Interviewer: How does a binder cover a surface where charged and amide side chains, which need polar partners once they lose water, lie among proline, isoleucine and tyrosine? That is the problem at this site on a DUF4325 domain-containing protein from Eubacteriales.

The target is: MGIVRVNVSEVINSPSALTREQGEKVYNCIVNNIKLENSVILDFNQIESIITPFLNVAIGKLYGDYPSDTIKKYLEIINIPNGKAASFNIVIRNAKSYYGNTIGYENAINNTFENEKG

The starting minibinder, of 91 residues, is: GKSPYQIAAEARIRELEAEIARLAARLPPESIRGDLEAHERVVAMMARGAEAFLERARGNPAKVKRTTEGYLFDIVGLFQELIEELEEKLQ

Here is the predicted structure of the unmutated complex.
């Protein structure tokens, strides 16, 4: 179990976090580390712009795979650009609503066959 | 057939659009023109991207559903973000 710092601008090779594709790269980094029982410090230093399609995939999608307490345990977010804290809050609230129905809980329990088909 | 989420999200988007219009009407047009133009550009970009993904997903109902719901989910968040920006300007 370790702590890994993930710099978002380096992962997406851009100061602009705009697309779902970029979000998928960040999401995969986080999930790969959670599977290894590593804590992730997700660092938004050098990111100049962020929009919700990126955040919905990079952060929001985690709530479809893990309980909120697990995400809180393994993920810390730092250096959120000025004025963007609200966007993170919107994304997390909407993700909890969308994934927080029975499907999200069942995905955390019934993981094998869904992953192979996905 | 539309999924239950798709039906609910489309209704919510109509409500959010109406709220945006109400808030925008209470602000000087020049004070929000940039915000509205940036918002419209991002929405147009997302719509074109979703159309491209849906075209590639033809013949795969599960992928069509996933793409459609993801697009609507993103639009809801964008509209909520604009609402918070406009509400902030009214204060």
């Amino acid at each position: 179990m370790g702590i890994v710092r993930v710099n978002v601008s380096e992962v997406i090779n851009s100061p602009s976090a705009l697309t779902r594709e970029q979000g998928e790269k960040v999401y995969n980094c986080i999930v790969n580390n959670i599977k290894l029982e590593n804590s992730v410090i997700l660092d938004f230093n050098q990111i100049e712009s962020i929009i919700t399609p990126f955040l919905n995939v990079a952060i929001g999608k985690l709530y479809g795979d893990y309980p909120s307490d697990t995400i809180k345990k393994y993920l810390e977010i730092i250096n959120i650009p000025n004025g963007k804290a609200a966007s993170f809050n919107i994304v997390i609230r909407n993700a909890k609503s969308y994934y927080g129905n029975t499907i999200g809980y069942e995905n955390a329990i019934n993981n094998t066959f869904e992953n192979e088909k996905g | 057939g539309k999924s239950p989420y798709q039906i609910a999200a489309e209704a919510r988007i109509r409500e959010l659009e109406a709220e945006i219009a109400r808030l925008a009407a209470r602000l000087p047009p020049e004070s929000i023109r940039g915000d509205l133009e940036a918002h419209e550009r991002v929405v147009a970009m997302m719509a074109r991207g979703a159309e491209a993904f849906l075209e590639r997903a033809r013949g795969n109902p599960a992928k069509v559903k996933r793409t459609t719901e993801g697009y609507l989910f993103d639009i809801v968040g964008l509209f909520q973000e604009l609402i918070e920006e406009l509400e902030e300007k009214l204060q």

Designer: The binder presents mainly its third helix, with support from the other two. Every structure and binding verdict here is a prediction drawn from a modeled interface, not a measurement. Each step is compared with the baseline, the best design so far.

Interviewer: What happens with G70S and D74E, both in helix 3?

Designer: Predicted affinity falls sharply. In the baseline, the binder's Gly70 backbone hydrogen-bonds to target Arg20, while Asp74 forms a salt bridge with that arginine, rests on target Pro53 and hydrogen-bonds to target Asn56. Larger side chains may crowd this spot, but the variant cannot be placed reliably, and neither swap is isolated.

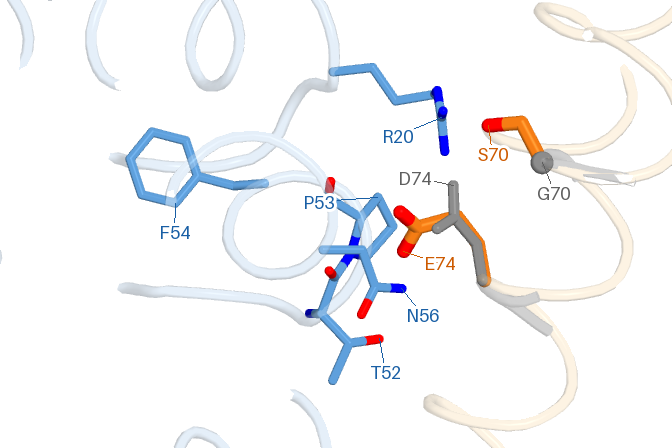
G70S and D74E overlaid on the earlier pose, with old side chains gray, new ones orange and target residues, including Arg20, Pro53 and Asn56, blue. Throughout, dashed lines are the polar contacts of just the one model drawn; some don't hold up in repeat predictions, and the text doesn't count them.

Interviewer: And Y5L, in helix 1?

Designer: It is a predicted loss. Binder Tyr5 lies against target Tyr98, and leucine may be a poor substitute for its broad ring, though the variant's placement is uncertain.

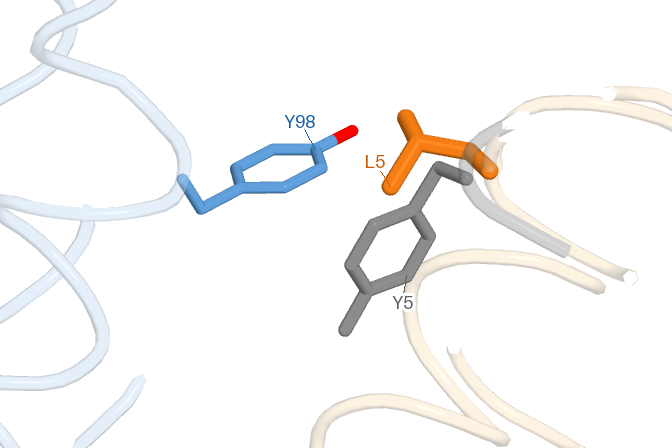
Y5L overlaid on the earlier pose beside target Tyr98.

Interviewer: What about F73L with D74L, in helix 3?

Designer: The pair underperforms badly in silico. Binder Phe73 originally touches target Asn56, Asn94, Ala95 and Tyr98. No dependable pose shows the new contacts, but leucine cannot supply Asp74's salt bridge or side-chain hydrogen bond.

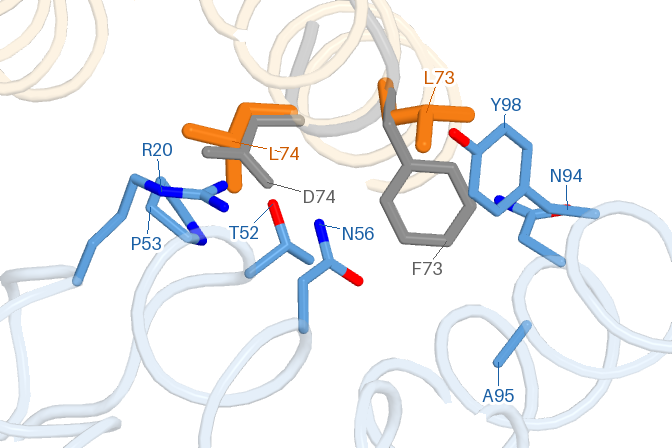
F73L and D74L overlaid on the earlier pose near target Arg20, Asn56, Asn94 and Tyr98.

Interviewer: How does V76Y fare, on the same helix?

Designer: Predicted affinity decreases. Binder Val76 only grazes target Asn94. Tyrosine may be too bulky there, although the variant's position is unresolved.

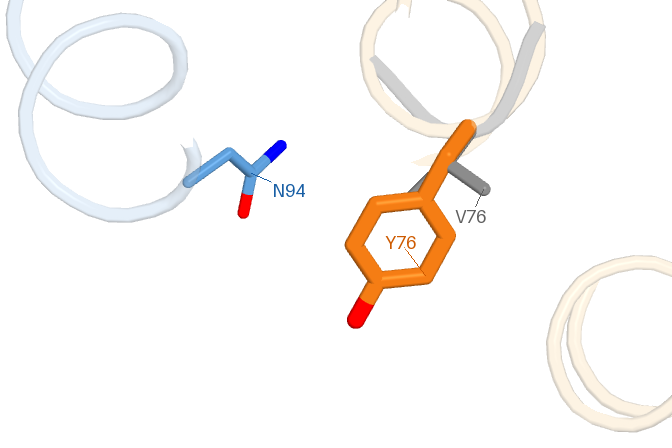
V76Y overlaid on the earlier pose beside target Asn94.

Interviewer: And F73L alone?

Designer: It brings a large predicted gain and becomes the baseline. Leucine keeps the contacts with target Asn56, Asn94 and Tyr98 while giving up Ala95, and binder Gly70 loses its bond to target Arg20. Those losses don't explain the gain; perhaps a smaller, branched side chain seats more comfortably. This also implicates D74L in the earlier pair's decline.

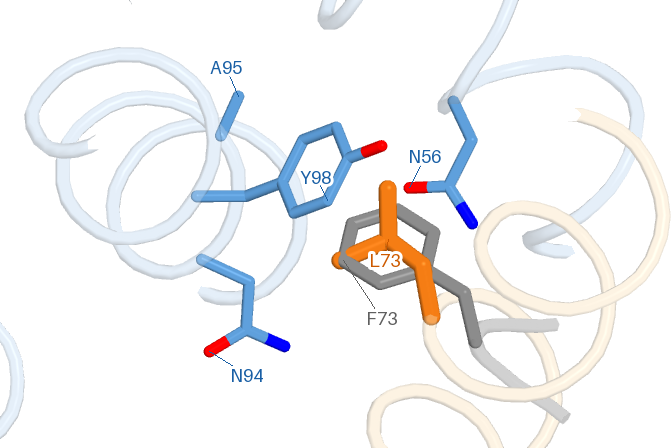
F73L among target Asn56, Asn94, Ala95 and Tyr98.

Interviewer: What does M46Y, in helix 2, do alongside D74A?

Designer: The combination is predicted to be strongly deleterious. Tyr46 touches target Pro53, as methionine does, and also reaches target Arg20. Ala74 retains the proline contact but loses the polar links to target Arg20 and Asn56, and the binder shifts. The added ring apparently fails to compensate, and may itself interfere.

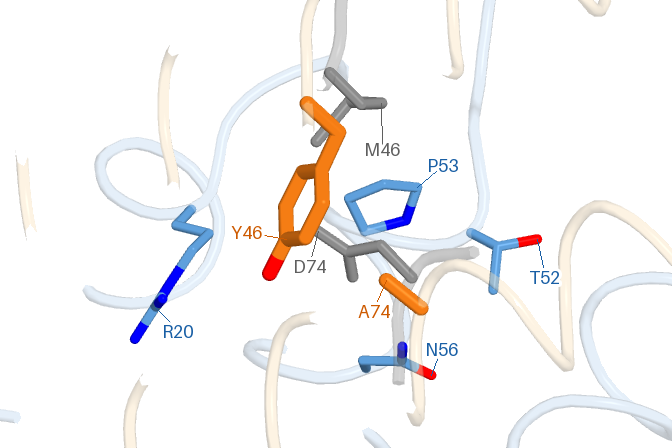
M46Y and D74A near target Arg20, Pro53 and Asn56.

Interviewer: Next is F53R in helix 2, with E84V in helix 3.

Designer: Predicted affinity rises, and both swaps carry forward. Binder Phe53 has no consistent partner, whereas Arg53 lies against target Arg20 despite their like charges. Binder Glu84 rests on target Ile90, while valine merely brushes it and target Ala86. Arginines can stack their flat ends, but these contacts offer no clear explanation, and neither swap can claim the credit.

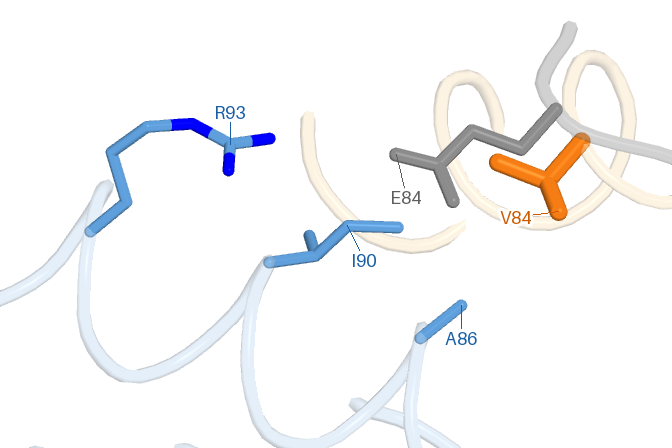
E84V near target Ala86, Ile90 and Arg93.

Interviewer: What about E69M and L78F, in helix 3?

Designer: They give a predicted loss. Methionine touches target Tyr98 but lacks Glu69's hydrogen bond to it. Binder Leu78 contacts target Pro53 and has a backbone hydrogen bond with target Thr52; phenylalanine only skims that threonine and target Ile51. New backbone bonds, from binder Gly70 to target Arg20 and binder Asp74 to Thr52, seem insufficient compensation.

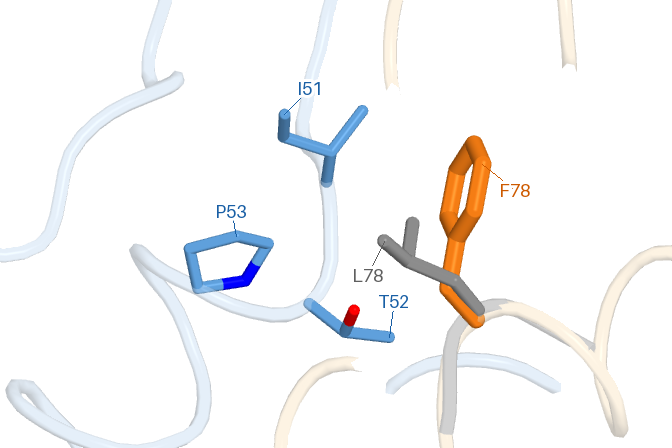
L78F beside target Ile51, Thr52 and Pro53.

Interviewer: And D74E by itself?

Designer: Predicted affinity falls. Glutamate preserves the salt bridge to target Arg20 and touches target Pro53 and Asn56, but the hydrogen bond to Asn56 disappears. Binder Leu73 also loses Asn56, and binder Leu78 loses Pro53. The extra methylene probably disturbs the neighboring fit.

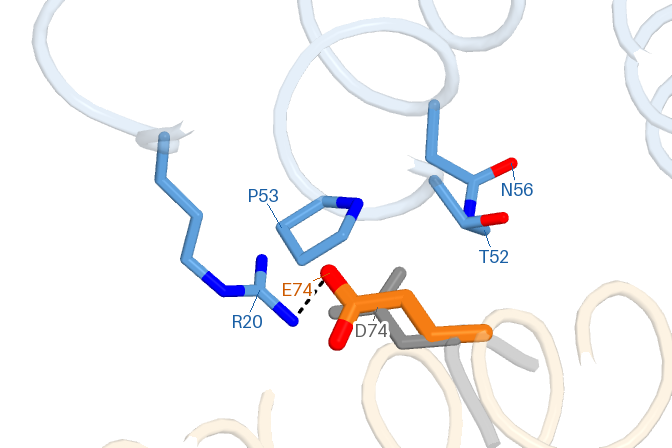
D74E near target Arg20, Pro53 and Asn56.

Interviewer: How does M46T compare?

Designer: It outperforms the baseline in silico and is kept. Both methionine and threonine contact target Pro53, so the contacts leave the reason open. A short, branched side chain may sacrifice less flexibility on meeting that ring.

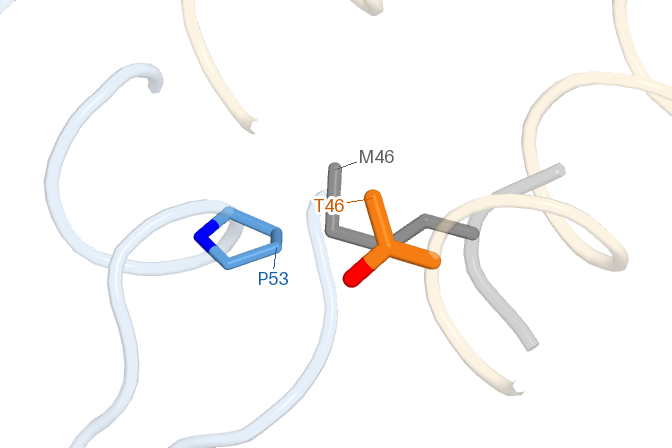
M46T beside target Pro53.

Interviewer: What does Y5L do on this baseline?

Designer: It is again predicted to be deleterious. Here leucine does reach target Tyr98, as tyrosine does, suggesting that an aromatic partner offers something beyond simple contact.

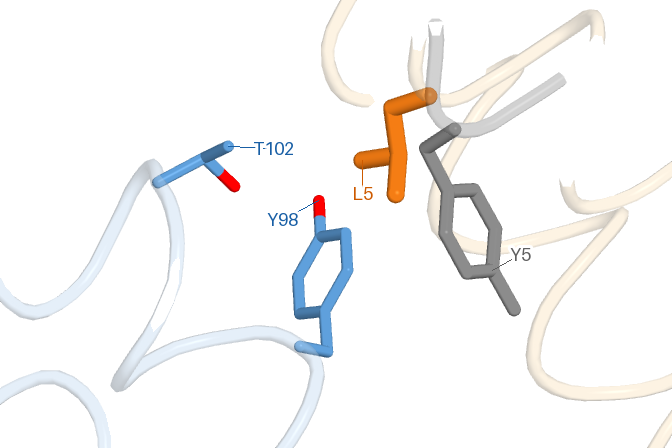
Y5L near target Tyr98 and Thr102.

Interviewer: And E81Q, in helix 3?

Designer: That swap is predicted to be about neutral, so Glu81 stays. Glutamine keeps the hydrogen bond to target Ser87, though it no longer nestles against that serine or target Thr52. The charge appears dispensable.

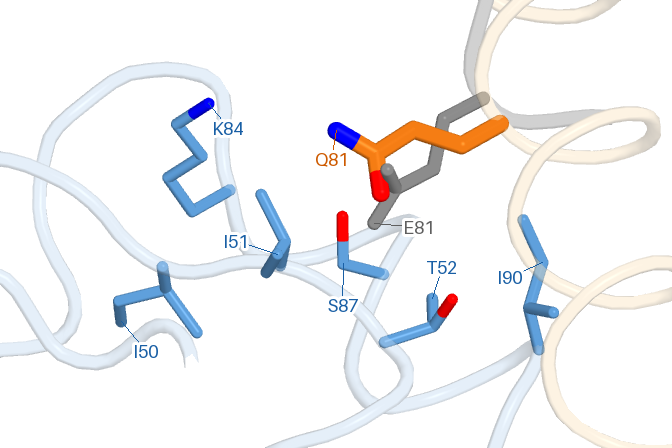
E81Q near target Thr52, Lys84, Ser87 and Ile90.

Interviewer: What comes of E69F?

Designer: A large predicted loss. Phenylalanine touches target Tyr98 and Tyr105 but cannot make glutamate's hydrogen bond to Tyr98, and binder Leu73 loses target Asn94. As in the step containing E69M, a nonpolar replacement seems a poor trade for that bond.

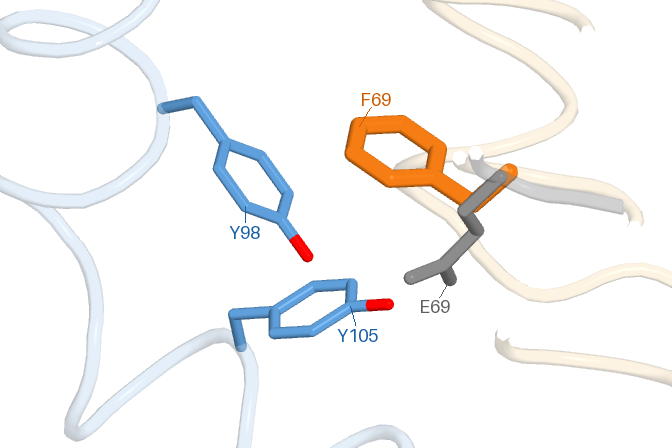
E69F beside target Tyr98 and Tyr105, with the old binder overlaid on the new pose.

Interviewer: What about D74E with V76K?

Designer: Predicted affinity decreases steeply. Lysine meets target Asn94 more fully than valine does, while Glu74 keeps the bridge to target Arg20 but loses target Pro53 and the hydrogen bond to target Asn56. Binder Thr46, Leu73 and Glu81 lose their packing against target Pro53, Asn56 and Ser87, respectively, suggesting widespread loosening.

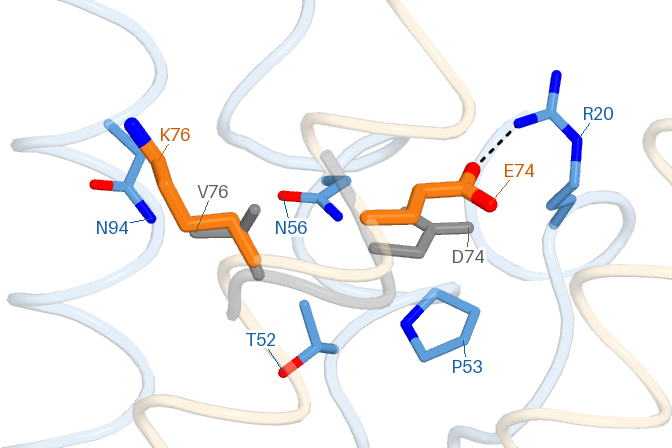
D74E and V76K near target Arg20, Pro53, Asn56 and Asn94.

Interviewer: And Y5M with D74F?

Designer: This variant underperforms heavily in silico. It removes both the ring facing target Tyr98 and the carboxylate serving target Arg20 and Asn56. Either could matter, and the modeled arrangement is too uncertain to show what replaces them.

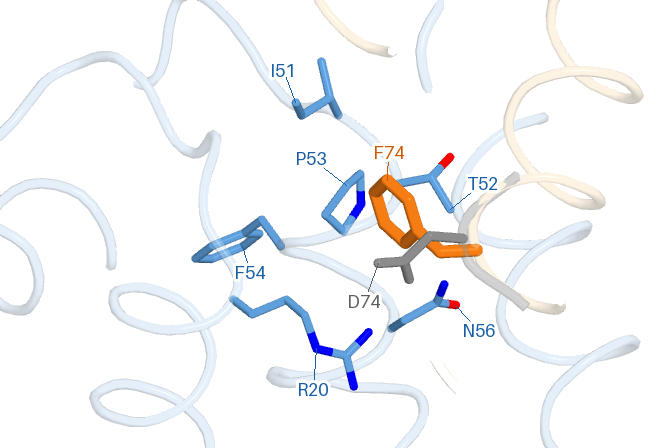
D74F overlaid on the earlier pose near target Arg20, Pro53 and Asn56.

Interviewer: How does D74E alone fare with binder Thr46 in place?

Designer: It remains a predicted loss. The bridge to target Arg20 survives, but the hydrogen bond to target Asn56 goes. Neither Glu74 nor Thr46 now rests on target Pro53, and binder Leu73 parts from Asn56. Length again seems to matter alongside charge.

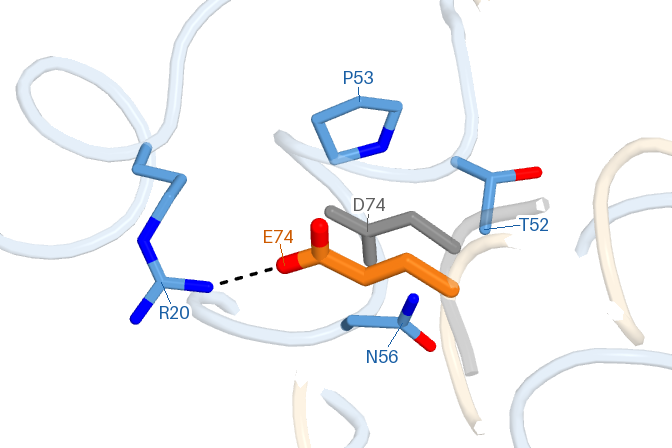
D74E beside target Arg20, Thr52, Pro53 and Asn56.

Interviewer: And G1S, in the loop at the binder's amino terminus?

Designer: Predicted affinity is essentially unchanged, and the baseline stands. Neither residue engages the target consistently. Binder Glu81 picks up a contact with target Ile90, without evident benefit.

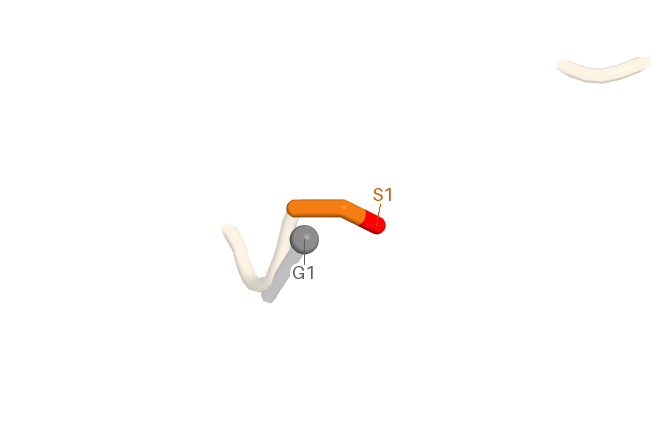
G1S, with the old binder overlaid on the new pose and no target residue near enough to draw.

Interviewer: Which design comes out best overall?

Designer: The one carrying M46T, F53R, F73L and E84V, which far outperforms the start in silico and has a confidently modeled interface.

Its sequence is: GKSPYQIAAEARIRELEAEIARLAARLPPESIRGDLEAHERVVAMTARGAEARLERARGNPAKVKRTTEGYLLDIVGLFQELIVELEEKLQ

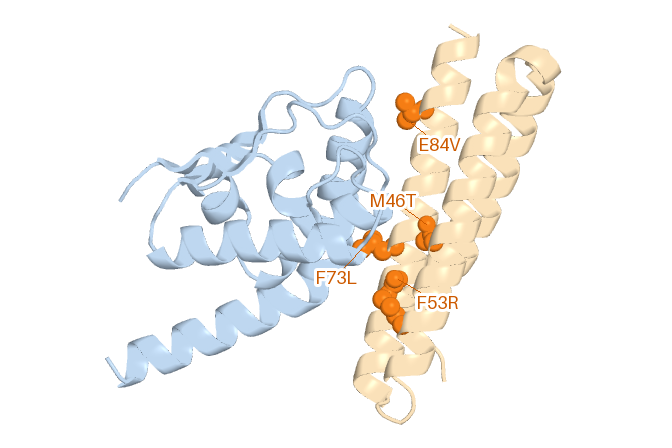
The whole final complex, with the target pale blue, the binder pale orange and side chains that differ from the start as orange spheres.

Interviewer: So what does this target want from a binder?

Designer: The predictions favor a short acidic side chain, aspartate, at binder position 74, facing target Arg20, Pro53 and Asn56. Around target Tyr98, they favor the binder's aromatic Tyr5, hydrogen-bonding Glu69, and leucine over phenylalanine at 73. Compact threonine suits position 46, against target Pro53, while binder Arg53 and Val84 are supported only as a pair.

Binder Val42 and Leu78 provide nonpolar contact with target Ile51 and Pro53. Binder Gln80 and Glu81 hydrogen-bond to target Asn94 and Ser87, with glutamine serving about equally at 81, and binder Arg56 forms a salt bridge with target Glu21. Of these supporting positions, only 81 is varied alone.

The predictions argue against lengthening Asp74, making positions 69 or 74 nonpolar, replacing Tyr5 with leucine, or putting bulky tyrosine at 76.